Q: The target is a chemotaxis phosphatase CheX-like domain-containing protein from Mobiluncus, possibly just one domain of it.

Target sequence: MDQEIREAVLNIANDVFYALIDKREGTVREWTEEIEPFQDPIYAWIESQGDKQLRVMLAMEDSTAKDLTRAMYLLGETDEVTEEDQRDAFGEIVNVIGGNMKSIVEDSGNLVLPKVEKEKPTDQDSPLVSVNLNWKGKFLVVSISDLNTPRDAA

Starting minibinder: SIIDLFRRFLIARRAGGKAFADSVLDFREEAYRERAENPNFNPFEEFLYPRLLQLIEQAIEAVRRQ

Co-folded model of the target and the binder:
Amino acid sequence: MDQEIREAVLNIANDVFYALIDKREGTVREWTEEIEPFQDPIYAWIESQGDKQLRVMLAMEDSTAKDLTRAMYLLGETDEVTEEDQRDAFGEIVNVIGGNMKSIVEDSGNLVLPKVEKEKPTDQDSPLVSVNLNWKGKFLVVSISDLNTPRDAA
Amino acid sequence: SIIDLFRRFLIARRAGGKAFADSVLDFREEAYRERAENPNFNPFEEFLYPRLLQLIEQAIEAVRRQ
Repeated sequence: MDQEIREAVLNIANDVFYALIDKREGTVREWTEEIEPFQDPIYAWIESQGDKQLRVMLAMEDSTAKDLTRAMYLLGETDEVTEEDQRDAFGEIVNVIGGNMKSIVEDSGNLVLPKVEKEKPTDQDSPLVSVNLNWKGKFLVVSISDLNTPRDAA
Repeated sequence: SIIDLFRRFLIARRAGGKAFADSVLDFREEAYRERAENPNFNPFEEFLYPRLLQLIEQAIEAVRRQ
């Protein structure tokens, strides 16, 4: 069961990256290396409103987010990426991922405006699913959290 | 394809300016045409289409308020 959900997340990530980021298929794989703490992370997420309150979140290094934004907008490798560019790019990326994830988690709620911030959301719940991804050697995480689940005991 | 149209719209919107403002109705017409000419969208395209229309309509409203 967890493997089926993880494969679905990977497939959706590949579809979204093909559509919005790269011109090539198969640019996203599961991360199989040691997991390193983020140095300068950025977080993008979108939440659903309804009976279920779910969050779909991307986490990555800011430098990786800049590379993805450059790829999305067909910018050069050294072109400046503004915070507005990143918010615009990742707002759409999380919206498309979130919309496709709703069928996996059986969520009928409406997606709310996406957020792109340097800090994690303050209501930190344990994710239902967390998939580590490799995009061209860069590490990023896609997670789905149930915001209605009671917090775990510390 | 609807995927290509979605990406082209996002690139044009980021560029902004008069060129984008003058093109918003054309994007809507292209989206309608893509749907009419391709009745068998896969599930990913079925998601993208209504999202693209929503974004185009938002852009049309924004241009009208200018």

A: All structures and outcomes here are computed predictions, with no binding measurements behind them.

Q: What does I11Y/R14N/R51T do to the starting binder?

A: Predicted affinity is far lower, and the candidate cannot be placed reliably on the target. Originally, the binder's Ile11 and Arg14 on helix 1 cover the target's Tyr73 to Leu75 stretch. Arg14 also forms a salt bridge with target Asp85, as Arg51 on helix 3 does with target Glu92. Short, neutral replacements cannot keep those charge pairs, a plausible cause, though no mutation is isolated. The starting design remains the template for further mutations.

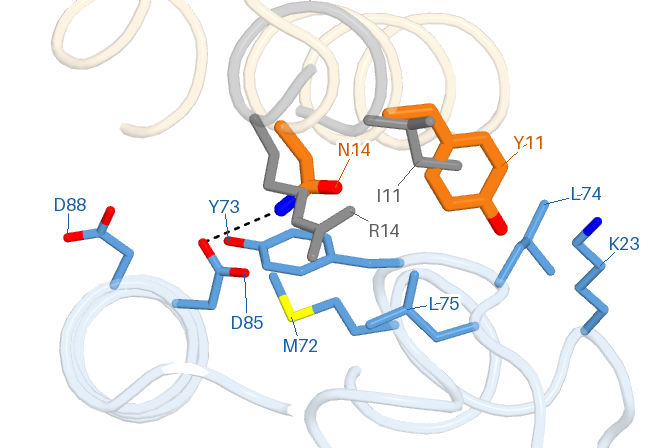
R14N and I11Y are shown near target Tyr73, Leu74 and Asp85, with old side chains gray, new ones orange and target residues blue. The close-ups each come from a single predicted structure, whose polar contacts are dashed; the text follows the consensus of the predictions, so the two can differ.

Q: How about F6Y/R13A/F44Y?

A: This candidate is far inferior by the score and has no dependable binding mode. In the template, Phe6 rests against target Leu20 and Val96, Arg13 pairs with target Asp88, and Phe44 nestles among target Asp15, Val16, Ala19, Val96 and Asn100. Burying hydroxyls on largely greasy surfaces may be costly, as may losing the charge pair.

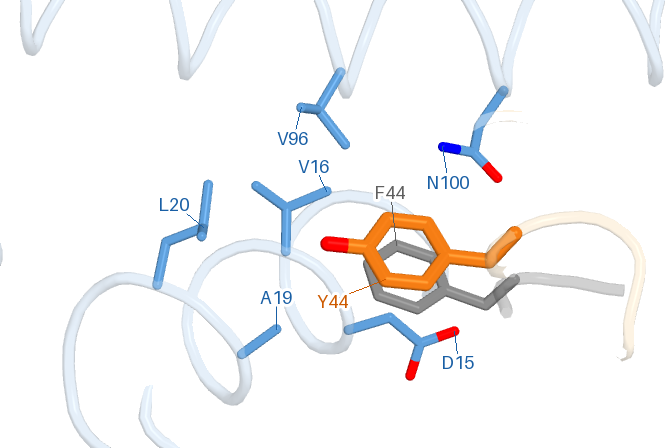
F44Y is shown among target Val16, Ala19, Val96 and Asn100.

Q: What happens with R7K/F47Q?

A: Predicted affinity is higher, and this becomes the template. On helix 1, binder Arg7 hydrogen-bonds to the target backbone at Ile21 and Ala71; Lys7 bonds at Leu20 and Ile21 and also leans on target Met72. On helix 3, Gln47 keeps the contact with target Gly99 but trades Asn95 and Val96 for Asn100, a reasonable neighbour for an amide. Binder Arg13 gains a salt bridge to target Glu92. Either mutation could be responsible.

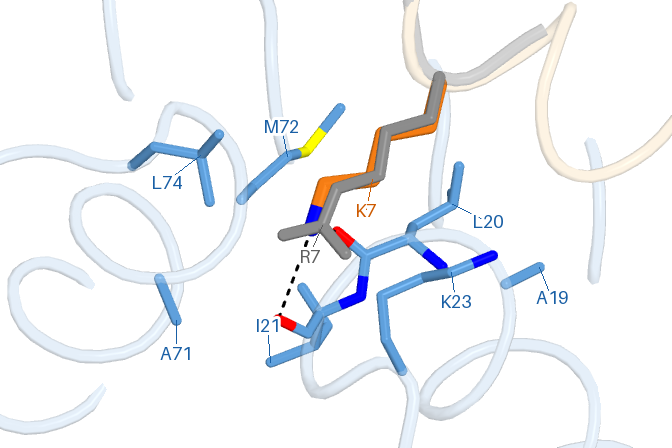
R7K is shown beside target Leu20, Ile21, Ala71 and Met72.

Q: And I60R on that template?

A: It is expected to hurt badly, leaving the binder's placement uncertain. Binder Ile60 on helix 3 has no consistent target contact, so the interface offers no explanation. A charge here might disturb the binder's own packing.

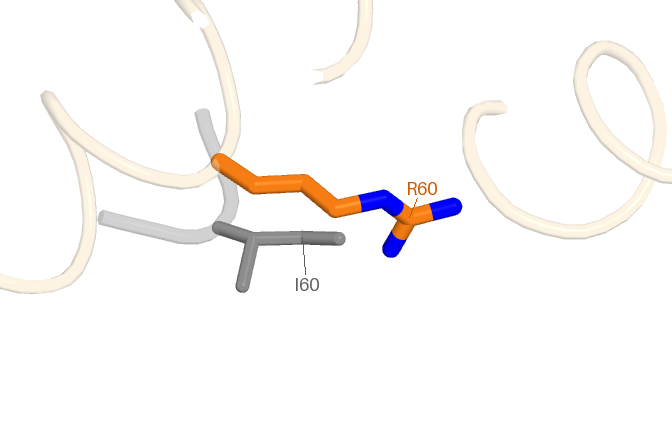
I60R is shown overlaid on the template's pose, with no target residue nearby.

Q: What about F6S?

A: Predicted affinity is much lower, and no convincing complex emerges. A small, polar serine probably cannot cover target Leu20 and Val96 as the ring of binder Phe6 does.

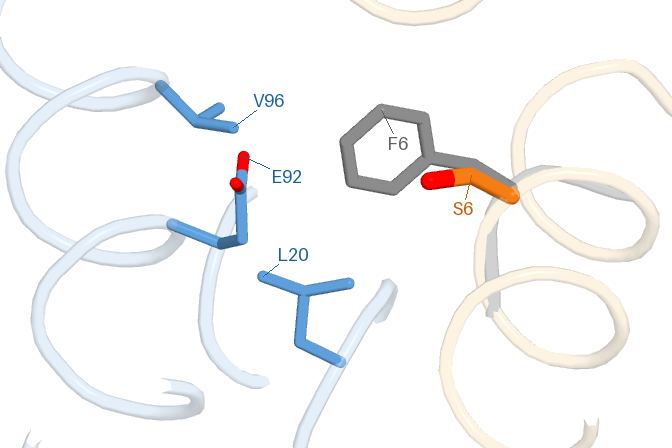
F6S is overlaid on the template's pose beside target Leu20, Glu92 and Val96.

Q: How does K7F/L55R fare?

A: The pair is predicted to be very harmful, with no trustworthy pose. Phenylalanine cannot donate the hydrogen bonds that binder Lys7 gives the target backbone. Binder Leu55 on helix 3 lies against target Glu92, where arginine might seem attractive, but nothing here shows such a pair forming. The two effects cannot be separated.

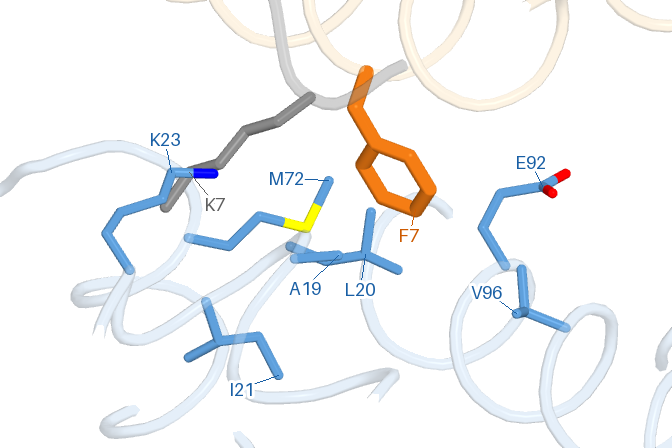
K7F is shown near target Leu20, Ile21 and Met72.

Q: What comes of K7V/I11Y/R13H?

A: It is far inferior by the score, and its docking is unresolved. Helix 1 loses the amine that bonds to the target backbone and the arginine that bridges target Asp88 and Glu92, while gaining bulk next to target Tyr73 and Leu74. Any of these could contribute.

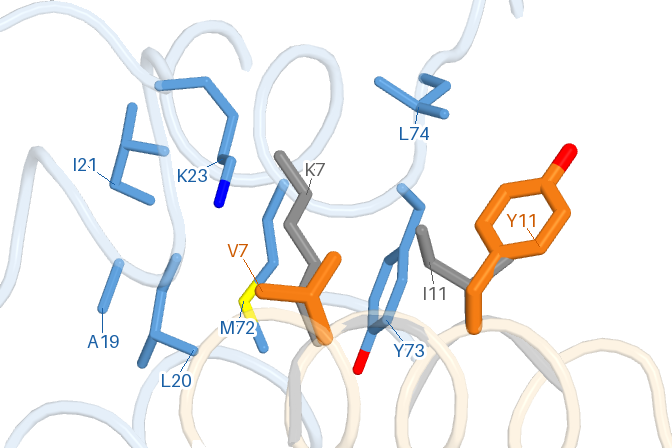
K7V and I11Y are overlaid on the template's pose near target Leu20, Ile21, Tyr73 and Leu74.

Q: And F6H/Y49H/P50L?

A: This candidate is superior by the score, and all three mutations enter the template. Binder His6 stays against target Leu20, gives up Val96, and both touches and hydrogen-bonds to target Glu92. A polar ring plausibly suits this boundary between greasy and acidic surface. Binder Arg51 also settles against that glutamate, while Arg13 and Leu55 withdraw from it. Positions 49 and 50 make no lasting target contact, but removing proline could steady helix 3, so His6 cannot take sole credit.

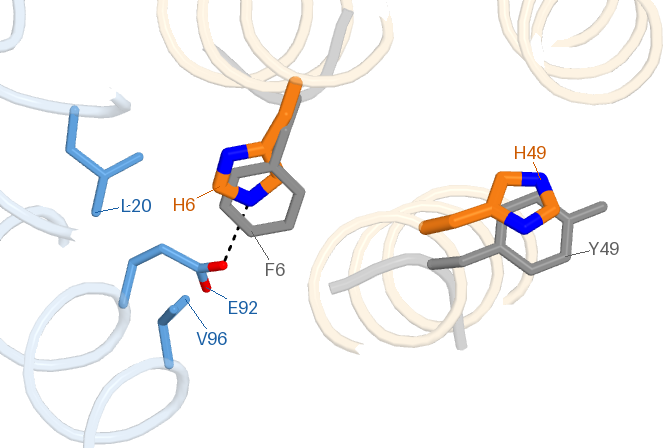
F6H and Y49H are shown with target Leu20, Glu92 and Val96.

Q: What does I60R do in this new setting?

A: Predicted affinity is lower. Binder Arg60 stays clear of the target, yet His6 loses its hold on target Leu20 and Glu92, and binder Arg13 and Leu55 return to that glutamate. This suggests an indirect effect through the binder's fold.

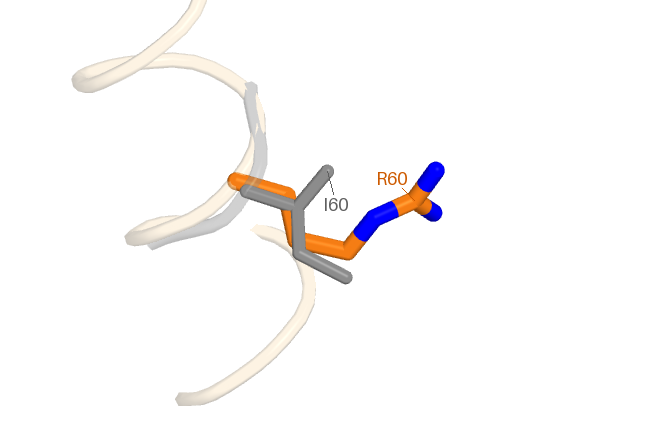
I60R is shown with no target residue close enough to draw.

Q: What about L5I?

A: It is predicted to be helpful and joins the template. Neither leucine nor isoleucine at this helix 1 position touches the target consistently, so the contacts leave the gain unexplained.

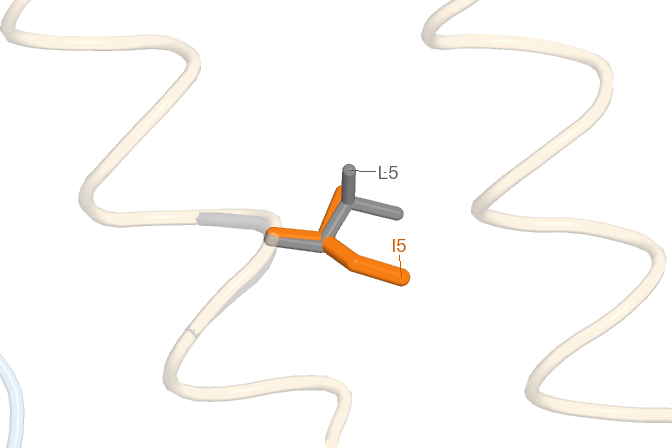
L5I is shown without any neighbouring target residue.

Q: How does L55R do alone?

A: It is expected to hurt greatly, and the complex is no longer well defined. Binder Leu55 now only grazes target Glu92, so its value may lie in supporting the helices. A nearby acid is evidently not enough to make arginine suitable.

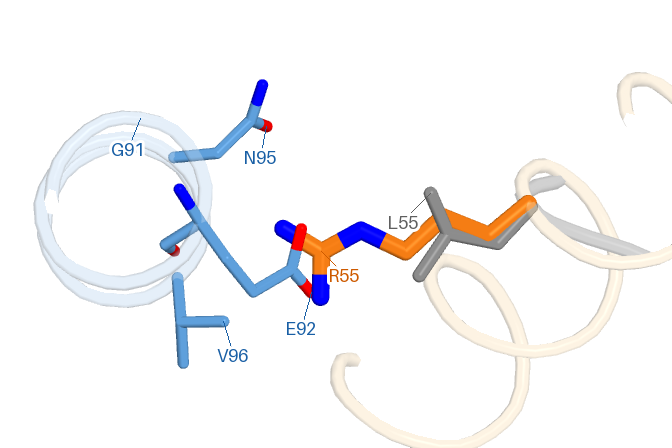
L55R is overlaid on the template's pose near target Glu92 and Asn95.

Q: And F44H?

A: Predicted affinity is far lower. Binder His44 makes hydrogen bonds to the target's Asp15 backbone and to Asn100, and still touches Asp15 and Val16. However, it loses phenylalanine's packing against target Ala19, Val96 and Asn100. The new polar bonds apparently cannot replace that snug, mostly hydrophobic fit.

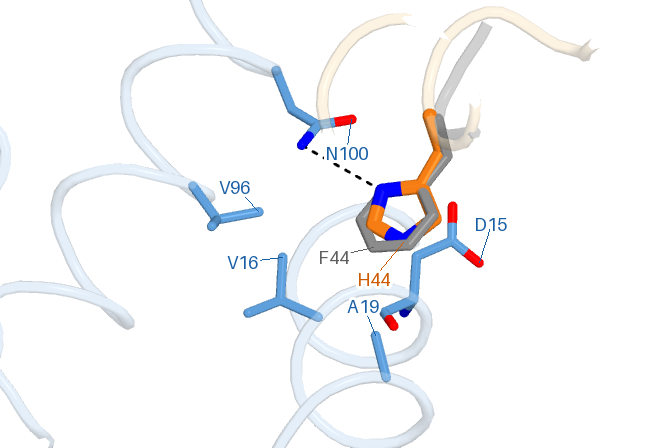
F44H is shown among target Asp15, Val16, Ala19, Val96 and Asn100.

Q: What is the effect of K7Y/Q47D?

A: The candidate is far inferior by the score. Binder Tyr7 exchanges lysine's backbone bonds at target Leu20 and Ile21 for one at Met72, and lies against target Leu20 and Lys23. Binder Asp47 still touches target Gly99 and Asn100 but brings negative charge toward an already acidic face. Either change may be costly.

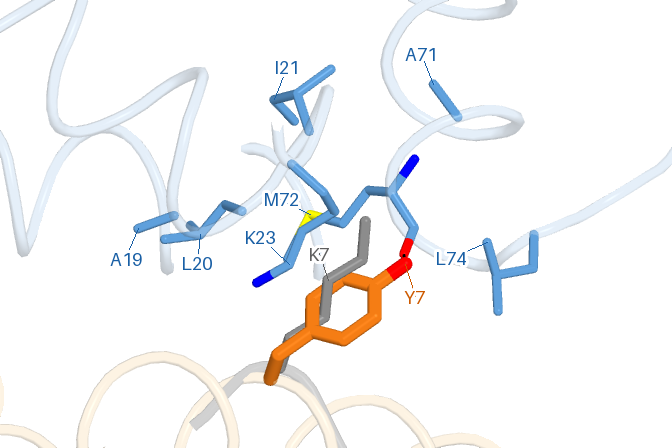
K7Y is shown beside target Leu20, Ile21, Lys23 and Met72.

Q: What about R13K/V24L/H49W?

A: The set is predicted to be harmless but offers no clear gain, so the template stays. Binder Lys13 loses arginine's salt bridge to target Asp88, while positions 24 on helix 2 and 49 on helix 3 remain out of steady contact. Binder Lys7 gains a backbone bond to target Ala71 and stops packing against Leu20. The Asp88 bridge seems dispensable, unless the other changes compensate.

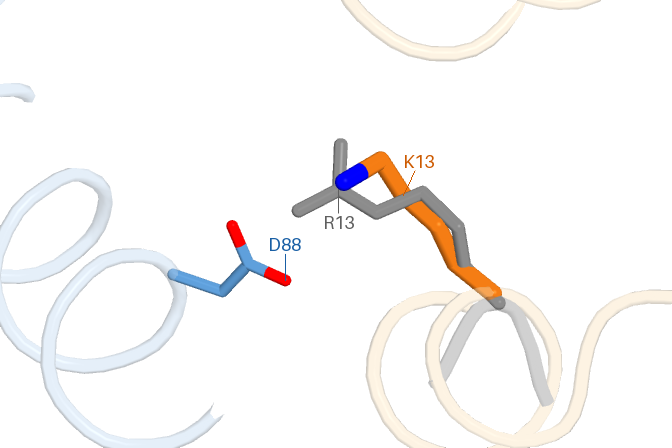
R13K is shown with target Asp88.

Q: How does H6F/K7R/Y32F compare?

A: Its predicted affinity is lower. Binder Phe6 keeps target Leu20 but loses the hydrogen bond to Glu92. Binder Arg7 shifts to target Ala19 and Lys23, leaving lysine's backbone partners, and position 32 on helix 2 stays off the interface. Binder Phe44 also loses target Asn100. The reversions at 6 and 7 are plausible causes, though neither is isolated.

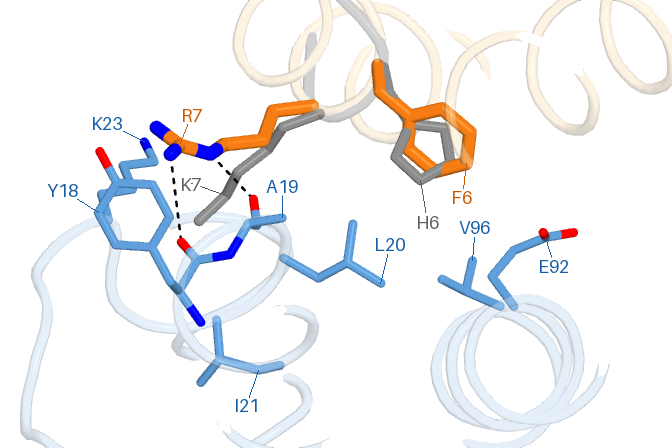
K7R and H6F are shown near target Ala19, Leu20, Lys23 and Glu92.

Q: And I3M/I5A/H6F?

A: This combination is predicted to be harmful. On helix 1, Met3 touches target Tyr18 and Ala19 just as isoleucine does, and position 5 still has no regular partner. Binder Phe6 regains target Val96 at the expense of Glu92. Binder Lys7 swaps its backbone bond from target Ile21 to Ala71, and Phe44 again loses target Asn100. Both candidates restoring Phe6 fall behind, which supports histidine there, although other mutations accompany it each time.

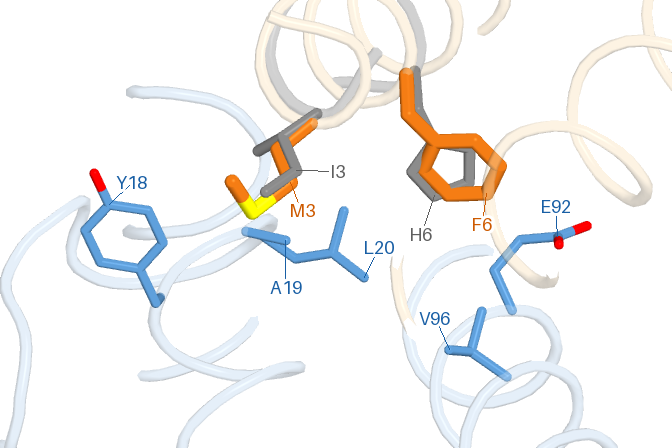
H6F and I3M are shown near target Tyr18, Ala19, Leu20, Glu92 and Val96.

Q: Which design is best overall?

A: It is the template carrying L5I/F6H/R7K/F47Q/Y49H/P50L, far superior to the start by the score and with a confidently predicted interface.

Final sequence: SIIDIHKRFLIARRAGGKAFADSVLDFREEAYRERAENPNFNPFEEQLHLRLLQLIEQAIEAVRRQ

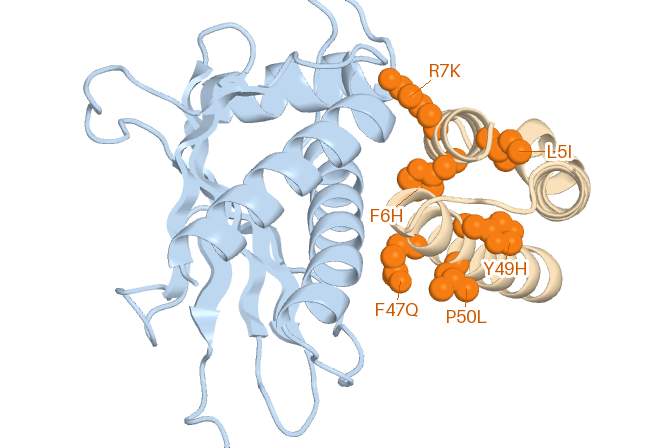
The whole final complex is shown with the target pale blue, the binder pale orange and side chains that differ from the start as orange spheres.

Q: What does this target want from a binder?

A: The predictions favor hydrophobic packing from helices 1 and 3, bordered by hydrogen-bond donors and positive charges. The clearest preferences are phenylalanine at binder position 44, against target Val16, Ala19 and Val96, and a ring at 6, preferably a histidine that reaches both target Leu20 and Glu92. Lysine at 7, bonding to the target backbone, is favored together with glutamine at 47.

Binder Ile3, Leu10, Ile11 and Leu48 supply further nonpolar contact, while Arg14 and Arg51 pair with target Asp85 and Glu92, though none of these is tested alone. Binder Arg13 appears more negotiable.

The predictions argue against serine at 6, histidine at 44 and arginine at 55 or 60, and less directly against aromatic residues or valine at 7, tyrosine at 11 and aspartate at 47. They also favor isoleucine at 5 and 60, so positions away from the target deserve attention too.